The site on this Campylobacterales toxin, a RelE/ParE family member from a type II toxin-antitoxin system, posed a mixed chemical problem. Leucines and phenylalanines lay among acidic side chains on its helices, next to strands bearing both charges. A nanobody had to cover the nonpolar surface without stranding the charged groups.

Target sequence: MQILKTTRFLEELEVILDFIAQDSLTQALLFFDKLDEVIFSLPDMPFKCRQSTKSNDANVRDLIFHGYVIPYRINHMKDRLEIIGIFSENEWGI

Starting nanobody: QVQLVESGGGLVQPGGSLRLSCAASGFYFSFYPMNWVRQPPGKGLEWVSGINPRGDETTYADSVEGRFTIIRDNDKKMVYLQMTSLKTEDTAVYYCARENYDEDDIDDGVLEVEGQGTQVTVSS

The two are predicted to dock like this:
């Protein structure tokens, strides 16, 4: 199962990484590496995360990572996971 | 802000070689697939070549396959187009482009052209 990262996810992640890097480039790189590792593990158990509370689509799940919500869509027709975005938990659902 | 600056074009005879460069800034370069497109005189844009974020998967238009090589350097935020066996029909302004995927229309990437391009002229 392939992983496709949307431009929305990448741009939202860039903002978060820039924010962390203002304090520590090392911490920004560590955040990215750990997040990417977790995302890369999703194809093994794509339904292990809870269904999104803000989506009517049962194929949209939320990965929770260090206070961030990463919605992703399971696309069975294309045999891929589509990483939709990354938001702080307080901003999810707006 | 996405910035793409192309260079390395010039006047060359048929059969000659050139290497184009594209310097990227204003975004996390290693996150995105990159492409070369070209605009021949009096014509629209045509796709030339693409490369994935890691740099280990490349694609080429039929008209350039075997003659052109796309390469990227993620540390320097550069993409290159090595051109050999140039033909008069390769005459064009060459642009690099970032490949984007919209969450509502994921199946088709959209090529984002931001630079001024670099002119390649192949003439006897």
């Amino acid at each position: 199962m392939q992983i496709l990262k949307t431009t929305r996810f990448l741009e939202e992640l860039e903002v978060i990484l820039d924010f962390i890097a203002q304090d520590s480039l090392t911490q920004a790189l560590l955040f990215f590496d750990k997040l990417d590792e977790v995302i890369f593990s999703l194809p093994d158990m794509p339904f292990k995360c809870r269904q999104s509370t803000k989506s009517n689509d049962a194929n949209v799940r939320d990965l929770i990572f260090h206070g961030y919500v990463i919605p992703y869509r399971i696309n069975h027709m294309k045999d891929r996971l589509e990483i939709i975005g990354i938001f702080s938990e307080n901003e999810w659902g707006i | 802000q996405v910035q793409l600056v192309e260079s390395g074009g010039g006047l060359v005879q048929p059969g000659g070689s050139l290497r184009l460069s594209c310097a990227a800034s204003g975004f996390y370069f290693s996150f995105y697939p990159m492409n070369w497109v070209r605009q021949p005189p009096g014509k629209g844009l045509e796709w030339v070549s693409g490369i994935n974020p890691r740099g280990d998967e490349t694609t080429y238009a039929d008209s350039v396959e075997g003659r052109f090589t796309i390469i990227r350097d993620n540390d320097k935020k550069m993409v290159y187009l090595q051109m050999t066996s140039l033909k008069t029909e390769d005459t064009a302004v060459y642009y690099c482009a970032r490949e984007n995927y919209d969450e509502d229309d994921i199946d088709d990437g959209v090529l984002e052209v931001e630079g001024q391009g670099t002119q390649v002229t192949v003439s006897s």

All structures and outcomes here were computed by a predictive model, and none was measured. Residues were numbered sequentially along each chain, without an antibody scheme. Each variant was built on and compared with the template, the best design up to that point.

Variant 1 made Y28W in the binder's first loop, where the tyrosine lay against target E14, L17 and D18 and hydrogen-bonded to D18. The predicted effect was positive, and W28 entered the template. Tryptophan kept that bond and the packing with E14 and L17. Its broader ring probably covered the helix better while still offering a donor to the carboxylate.

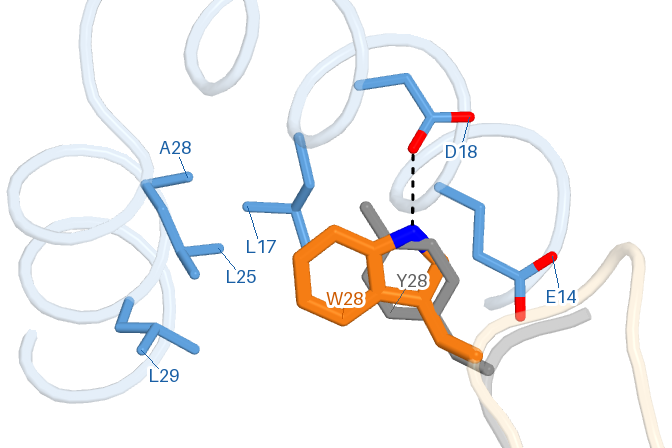
Y28W near target E14, L17 and D18, with the old side chain gray, the new one orange and target residues blue. Only one of the repeated predictions is pictured each time, with dashes for its possible hydrogen bonds; only those that persist from model to model count as bonds in the text.

Variant 2 was Y32L+Y101N. Binder Y32 touched target L10 and hydrogen-bonded to E14, while Y101, in the third loop, rested on target L4 and paired its backbone with T7. The modelled interaction became much weaker. No reliable binding geometry emerged, so the costs of removing each ring could not be separated.

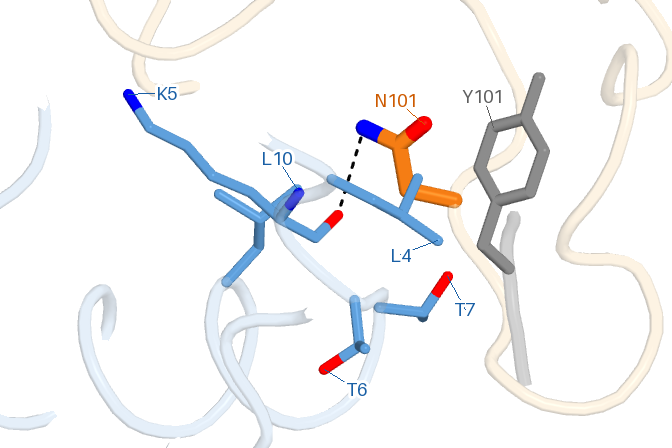
Y101N beside target L4, T6 and T7.

Variant 3 combined F27I+F31L. Binder F27 only grazed target E14, whereas F31 sat among target L10, L13, E14, L17 and F32. The predicted effect was strongly negative. I27 brushed D18, L31 retained only L13, L17 and F32, and the salt bridge from binder R98 to target E11 disappeared. Leucine may have underfilled this nonpolar patch, though F27I could have contributed.

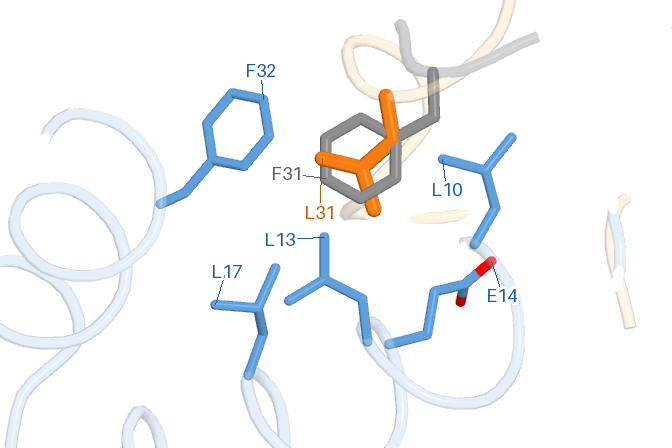
F31L among target L10, L13, E14, L17 and F32.

In variant 4, N100L replaced an asparagine that packed against target T7. The modelled interaction weakened. Leucine hardly reached T7, and the R98 salt bridge was lost, although binder W28 gained a backbone hydrogen bond to target E14. Asparagine seemed to fit better beside the polar threonine in this template.

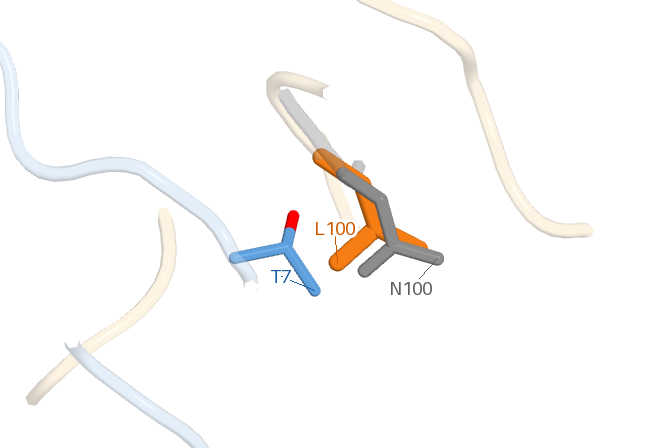
N100L next to target T7.

Variant 5, W28Y+N100L, changed the tryptophan lying on target E14 and L17 and the asparagine against T7. A large negative effect was predicted. Y28 resumed its original contacts and L100 skimmed T7, while binder Y32 lost its packing with target E14 and R98 its salt bridge. The steeper fall than with N100L alone supported tryptophan at position 28.

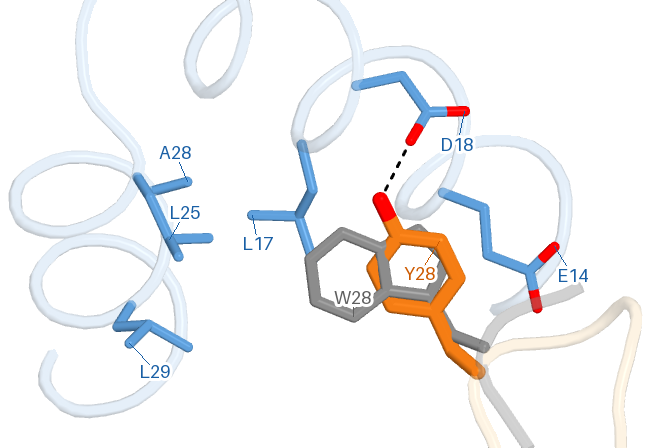
W28Y near target E14, L17 and D18.

Variant 6 carried F31L alone, replacing the ring that spanned target L10, L13, E14, L17 and F32. The predicted effect was negative. Leucine touched only E14 and F32, and a new backbone hydrogen bond from binder W28 to target E14 did not compensate. With Y32 as its neighbour, the smaller residue apparently left too much nonpolar surface uncovered.

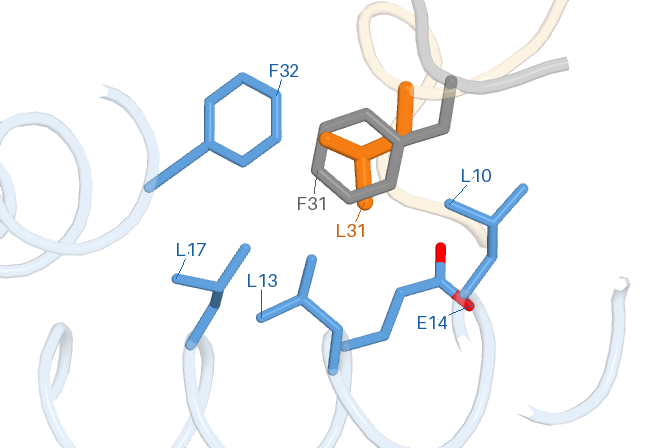
F31L facing target L10, L13, E14, L17 and F32.

Variant 7, Y32H, altered the tyrosine that packed with target L10 and E14 and hydrogen-bonded to the latter. The modelled interaction weakened sharply, and the nanobody could not be placed with confidence. Histidine, though aromatic and able to donate a hydrogen bond, was perhaps too short for both jobs.

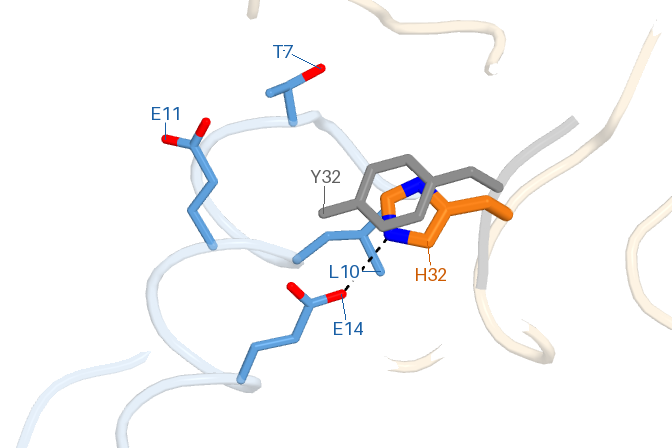
Y32H near target T7, L10, E11 and E14.

Variant 8 was F31Y+Y101S+D107Y. Binder F31 occupied the target's leucine-rich patch, Y101 met target L4 and T7, and D107 formed salt bridges with target K78 and R80. The predicted effect was heavily negative, with no dependable geometry to inspect. A buried hydroxyl, a missing ring and a lost charge were all plausible causes.

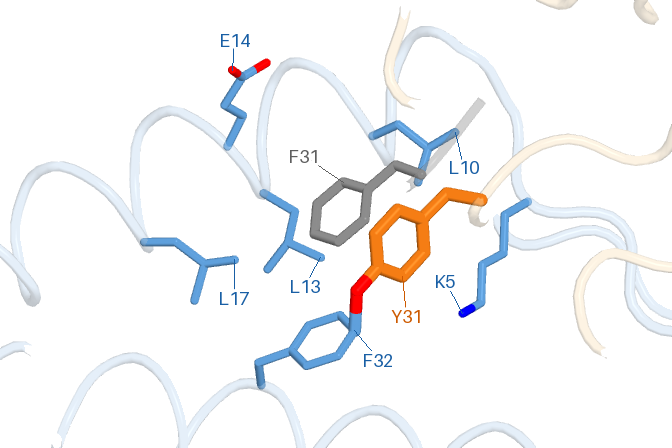
F31Y surrounded by target L10, L13, L17 and F32.

Variant 9, R98F+N100S, replaced the arginine paired with target E11 and the asparagine against target T7. The modelled interaction was far weaker, and the arrangement of the complex was uncertain. Phenylalanine could not pair with a carboxylate, but its share of the loss was not isolated.

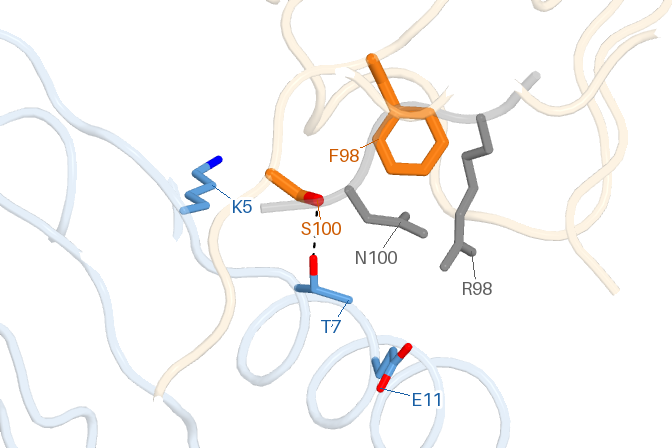
R98F+N100S near target K5, T7 and E11.

Variant 10 applied N100T to the same asparagine beside target T7. Its predicted effect was strongly negative. Threonine made only glancing contact with T7, a small change that did not explain so large a drop. Branching close to the backbone may have disturbed the loop.

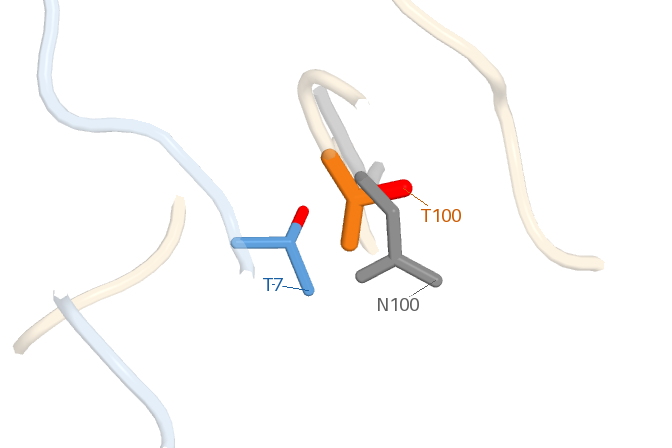
N100T beside target T7.

Variant 11, Y32Q, returned to the tyrosine on target L10 and E14. The modelled interaction grew much weaker, leaving no trustworthy placement. Glutamine could also donate hydrogen bonds, which suggested that this position needed a large ring as well.

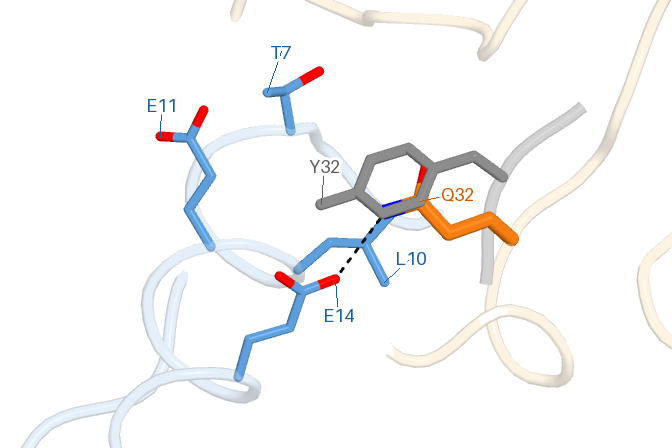
Y32Q facing target T7, L10, E11 and E14.

Variant 12 paired Y101H+D104N. Binder Y101 contacted target L4 and T7, while D104 had no persistent partner on the target. The modelled interaction got stronger, and both substitutions joined the template. H101 kept the backbone hydrogen bonds to T7 without the L4 packing, N104 stayed free, and binder W28 gained a backbone hydrogen bond to target E14. These contacts did not clearly assign the gain, but implied that tyrosine was dispensable at 101.

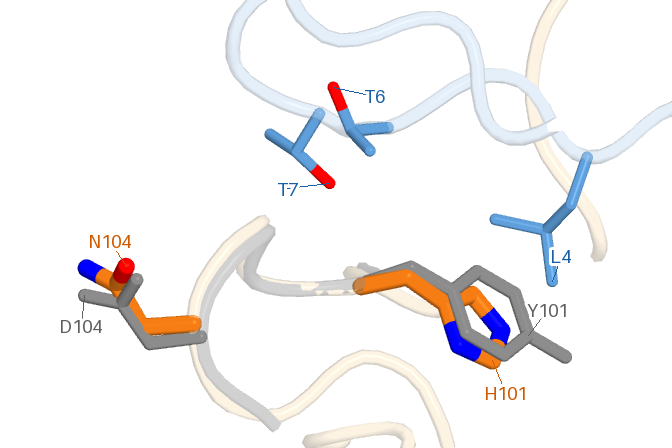
Y101H+D104N with target L4, T6 and T7.

Variant 13 was Y32W+I106L, changing the tyrosine on target L10 and E14 and an isoleucine on target L4, T6 and E82. The predicted effect was large and negative. W32 spread across T7, L10, E11 and E14 and kept the E14 hydrogen bond, while L106 matched the isoleucine's contacts. Binder N100 gained a hydrogen bond to T7, but R98 lost target E11, and E103 lost target T6 and I84. The bulkier ring may have displaced its neighbours in this setting.

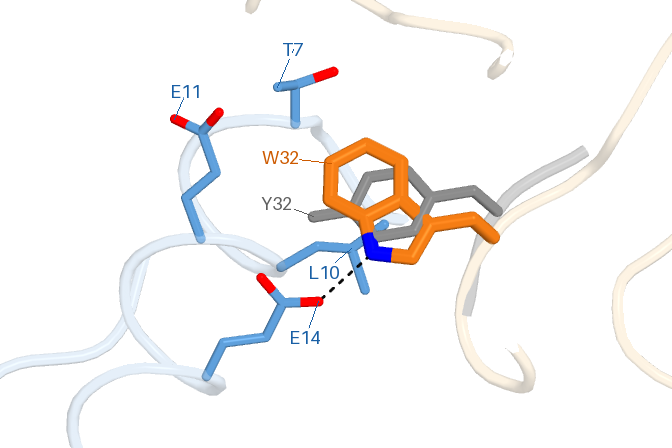
Y32W against target T7, L10, E11 and E14.

Variant 14, F31L+Y32W+I106P, changed those same residues together with the phenylalanine in the target's leucine-rich patch. The modelled interaction strengthened, and all three were carried forward. L31 held target L13, L17 and F32, W32 covered T7, L10, E11 and E14, and P106 touched L4 and E82. The R98 bridge was again lost, but binder W28 reached target A21 and L25, and binder R54 formed a salt bridge with target D36. A smaller residue at 31 plausibly made room for a larger one at 32, although proline's part was not isolated.

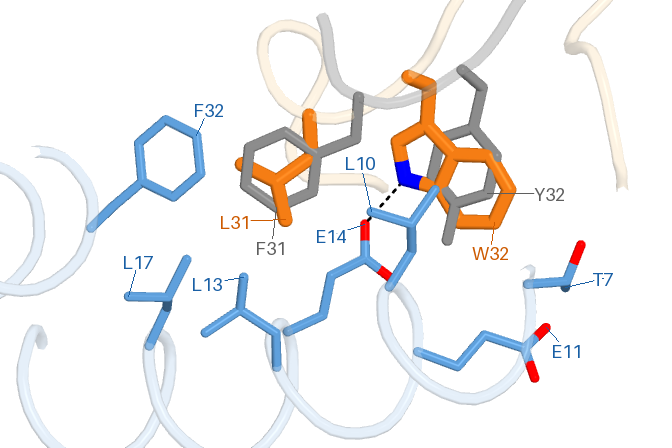
F31L+Y32W among target T7, L10, E11, L13, E14, L17 and F32.

Variant 15 combined S30R+N100L. Binder S30 had no lasting target contact, and N100 now hydrogen-bonded to target T7. The predicted effect was positive, so this became the template. R30 lay against target L29 and F32, presumably through its long aliphatic stem, while L100 scarcely met T7. The added packing was the likelier source of the gain, since N100L alone had been unfavorable in an earlier template.

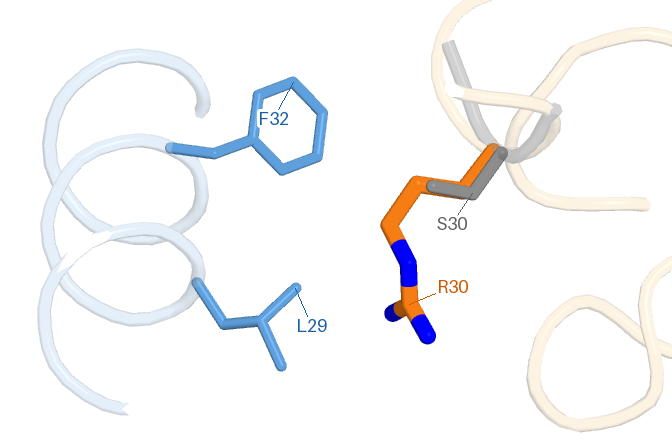
S30R beside target L29 and F32.

Variant 16, P106L+V110I, replaced the proline on target L4 and E82 and a valine without steady contact. The modelled interaction was essentially unchanged, and the template stayed. L106 added target T6, while binder E103 lost its packing with target I84 and a backbone hydrogen bond to target R73. These changes may have cancelled out.

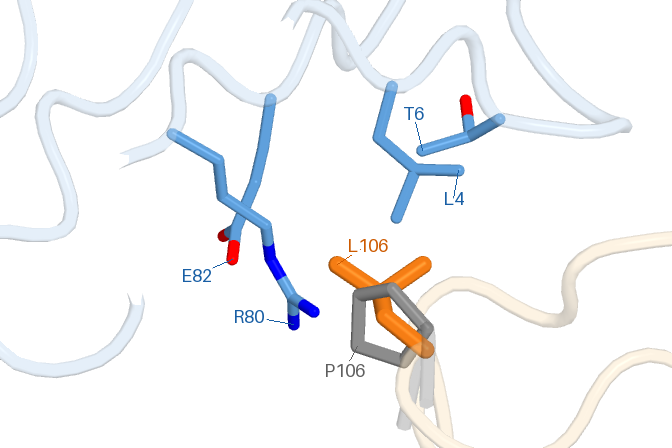
P106L near target L4, T6, R80 and E82.

Variant 17 was H101Q+P106W. Binder H101 by then touched target L4 as well as bonding to T7, and P106 rested on L4 and E82. The predicted effect was strongly negative. Q101 preserved the histidine's contacts, and W106 extended to target T6, R73 and I84. Binder E103 gained a salt bridge with target R8 but lost R73 and I84. Tryptophan may have crowded E103 aside, though a cost from glutamine could not be excluded.

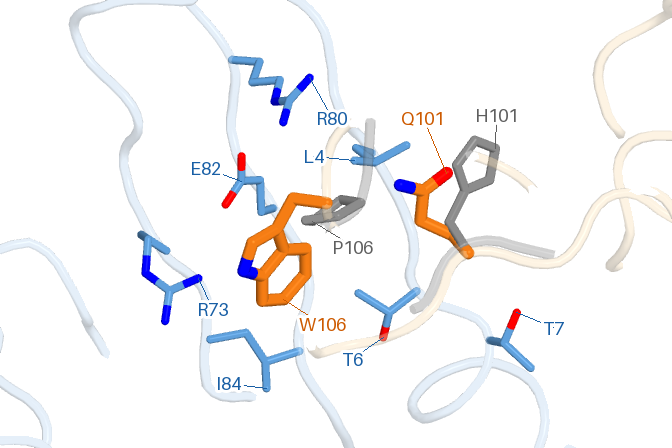
H101Q+P106W with target L4, T6, T7, R73, E82 and I84.

The best design was variant 15, carrying Y28W+S30R+F31L+Y32W+N100L+Y101H+D104N+I106P. Its interface was confidently predicted, and its modelled interaction was far stronger than that of the starting nanobody.

Final sequence: QVQLVESGGGLVQPGGSLRLSCAASGFWFRLWPMNWVRQPPGKGLEWVSGINPRGDETTYADSVEGRFTIIRDNDKKMVYLQMTSLKTEDTAVYYCARELHDENDPDDGVLEVEGQGTQVTVSS

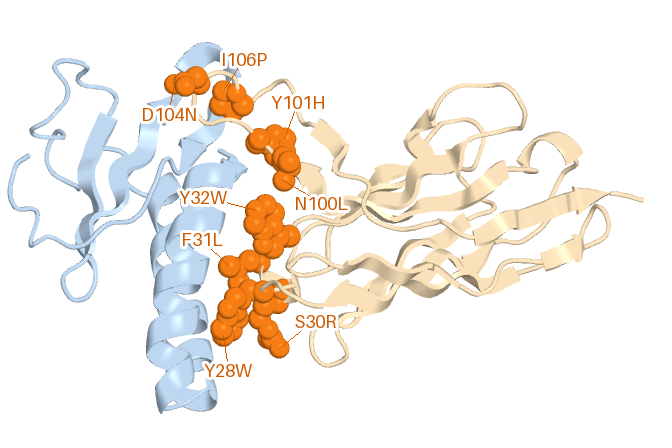
The final complex, with the target pale blue, the binder pale orange and side chains that differ from the start as orange spheres.

On the target's helices, the predictions favored large rings bearing a hydrogen-bond donor at binder positions 28 and 32, covering leucines while satisfying target D18 and E14. Position 31 needed a nonpolar side chain, apparently sized to its neighbour: phenylalanine with Y32, leucine with W32. At the rim, binder R30 added packing with target L29 and F32, and R54 paired with target D36.

Along the strands, the favored design kept the backbone of binder residue 101 bonded to target T7, E103 against target T6, R8 and I84, a modest nonpolar residue at 106, and an acid at 107 facing target K78 and R80. The predictions argued against smaller side chains at 32, threonine at 100 and, less certainly, a bulky ring at 106. They also favored judging neighbouring positions together, since substitutions that weakened the modelled interaction in one setting belonged to the best design in another.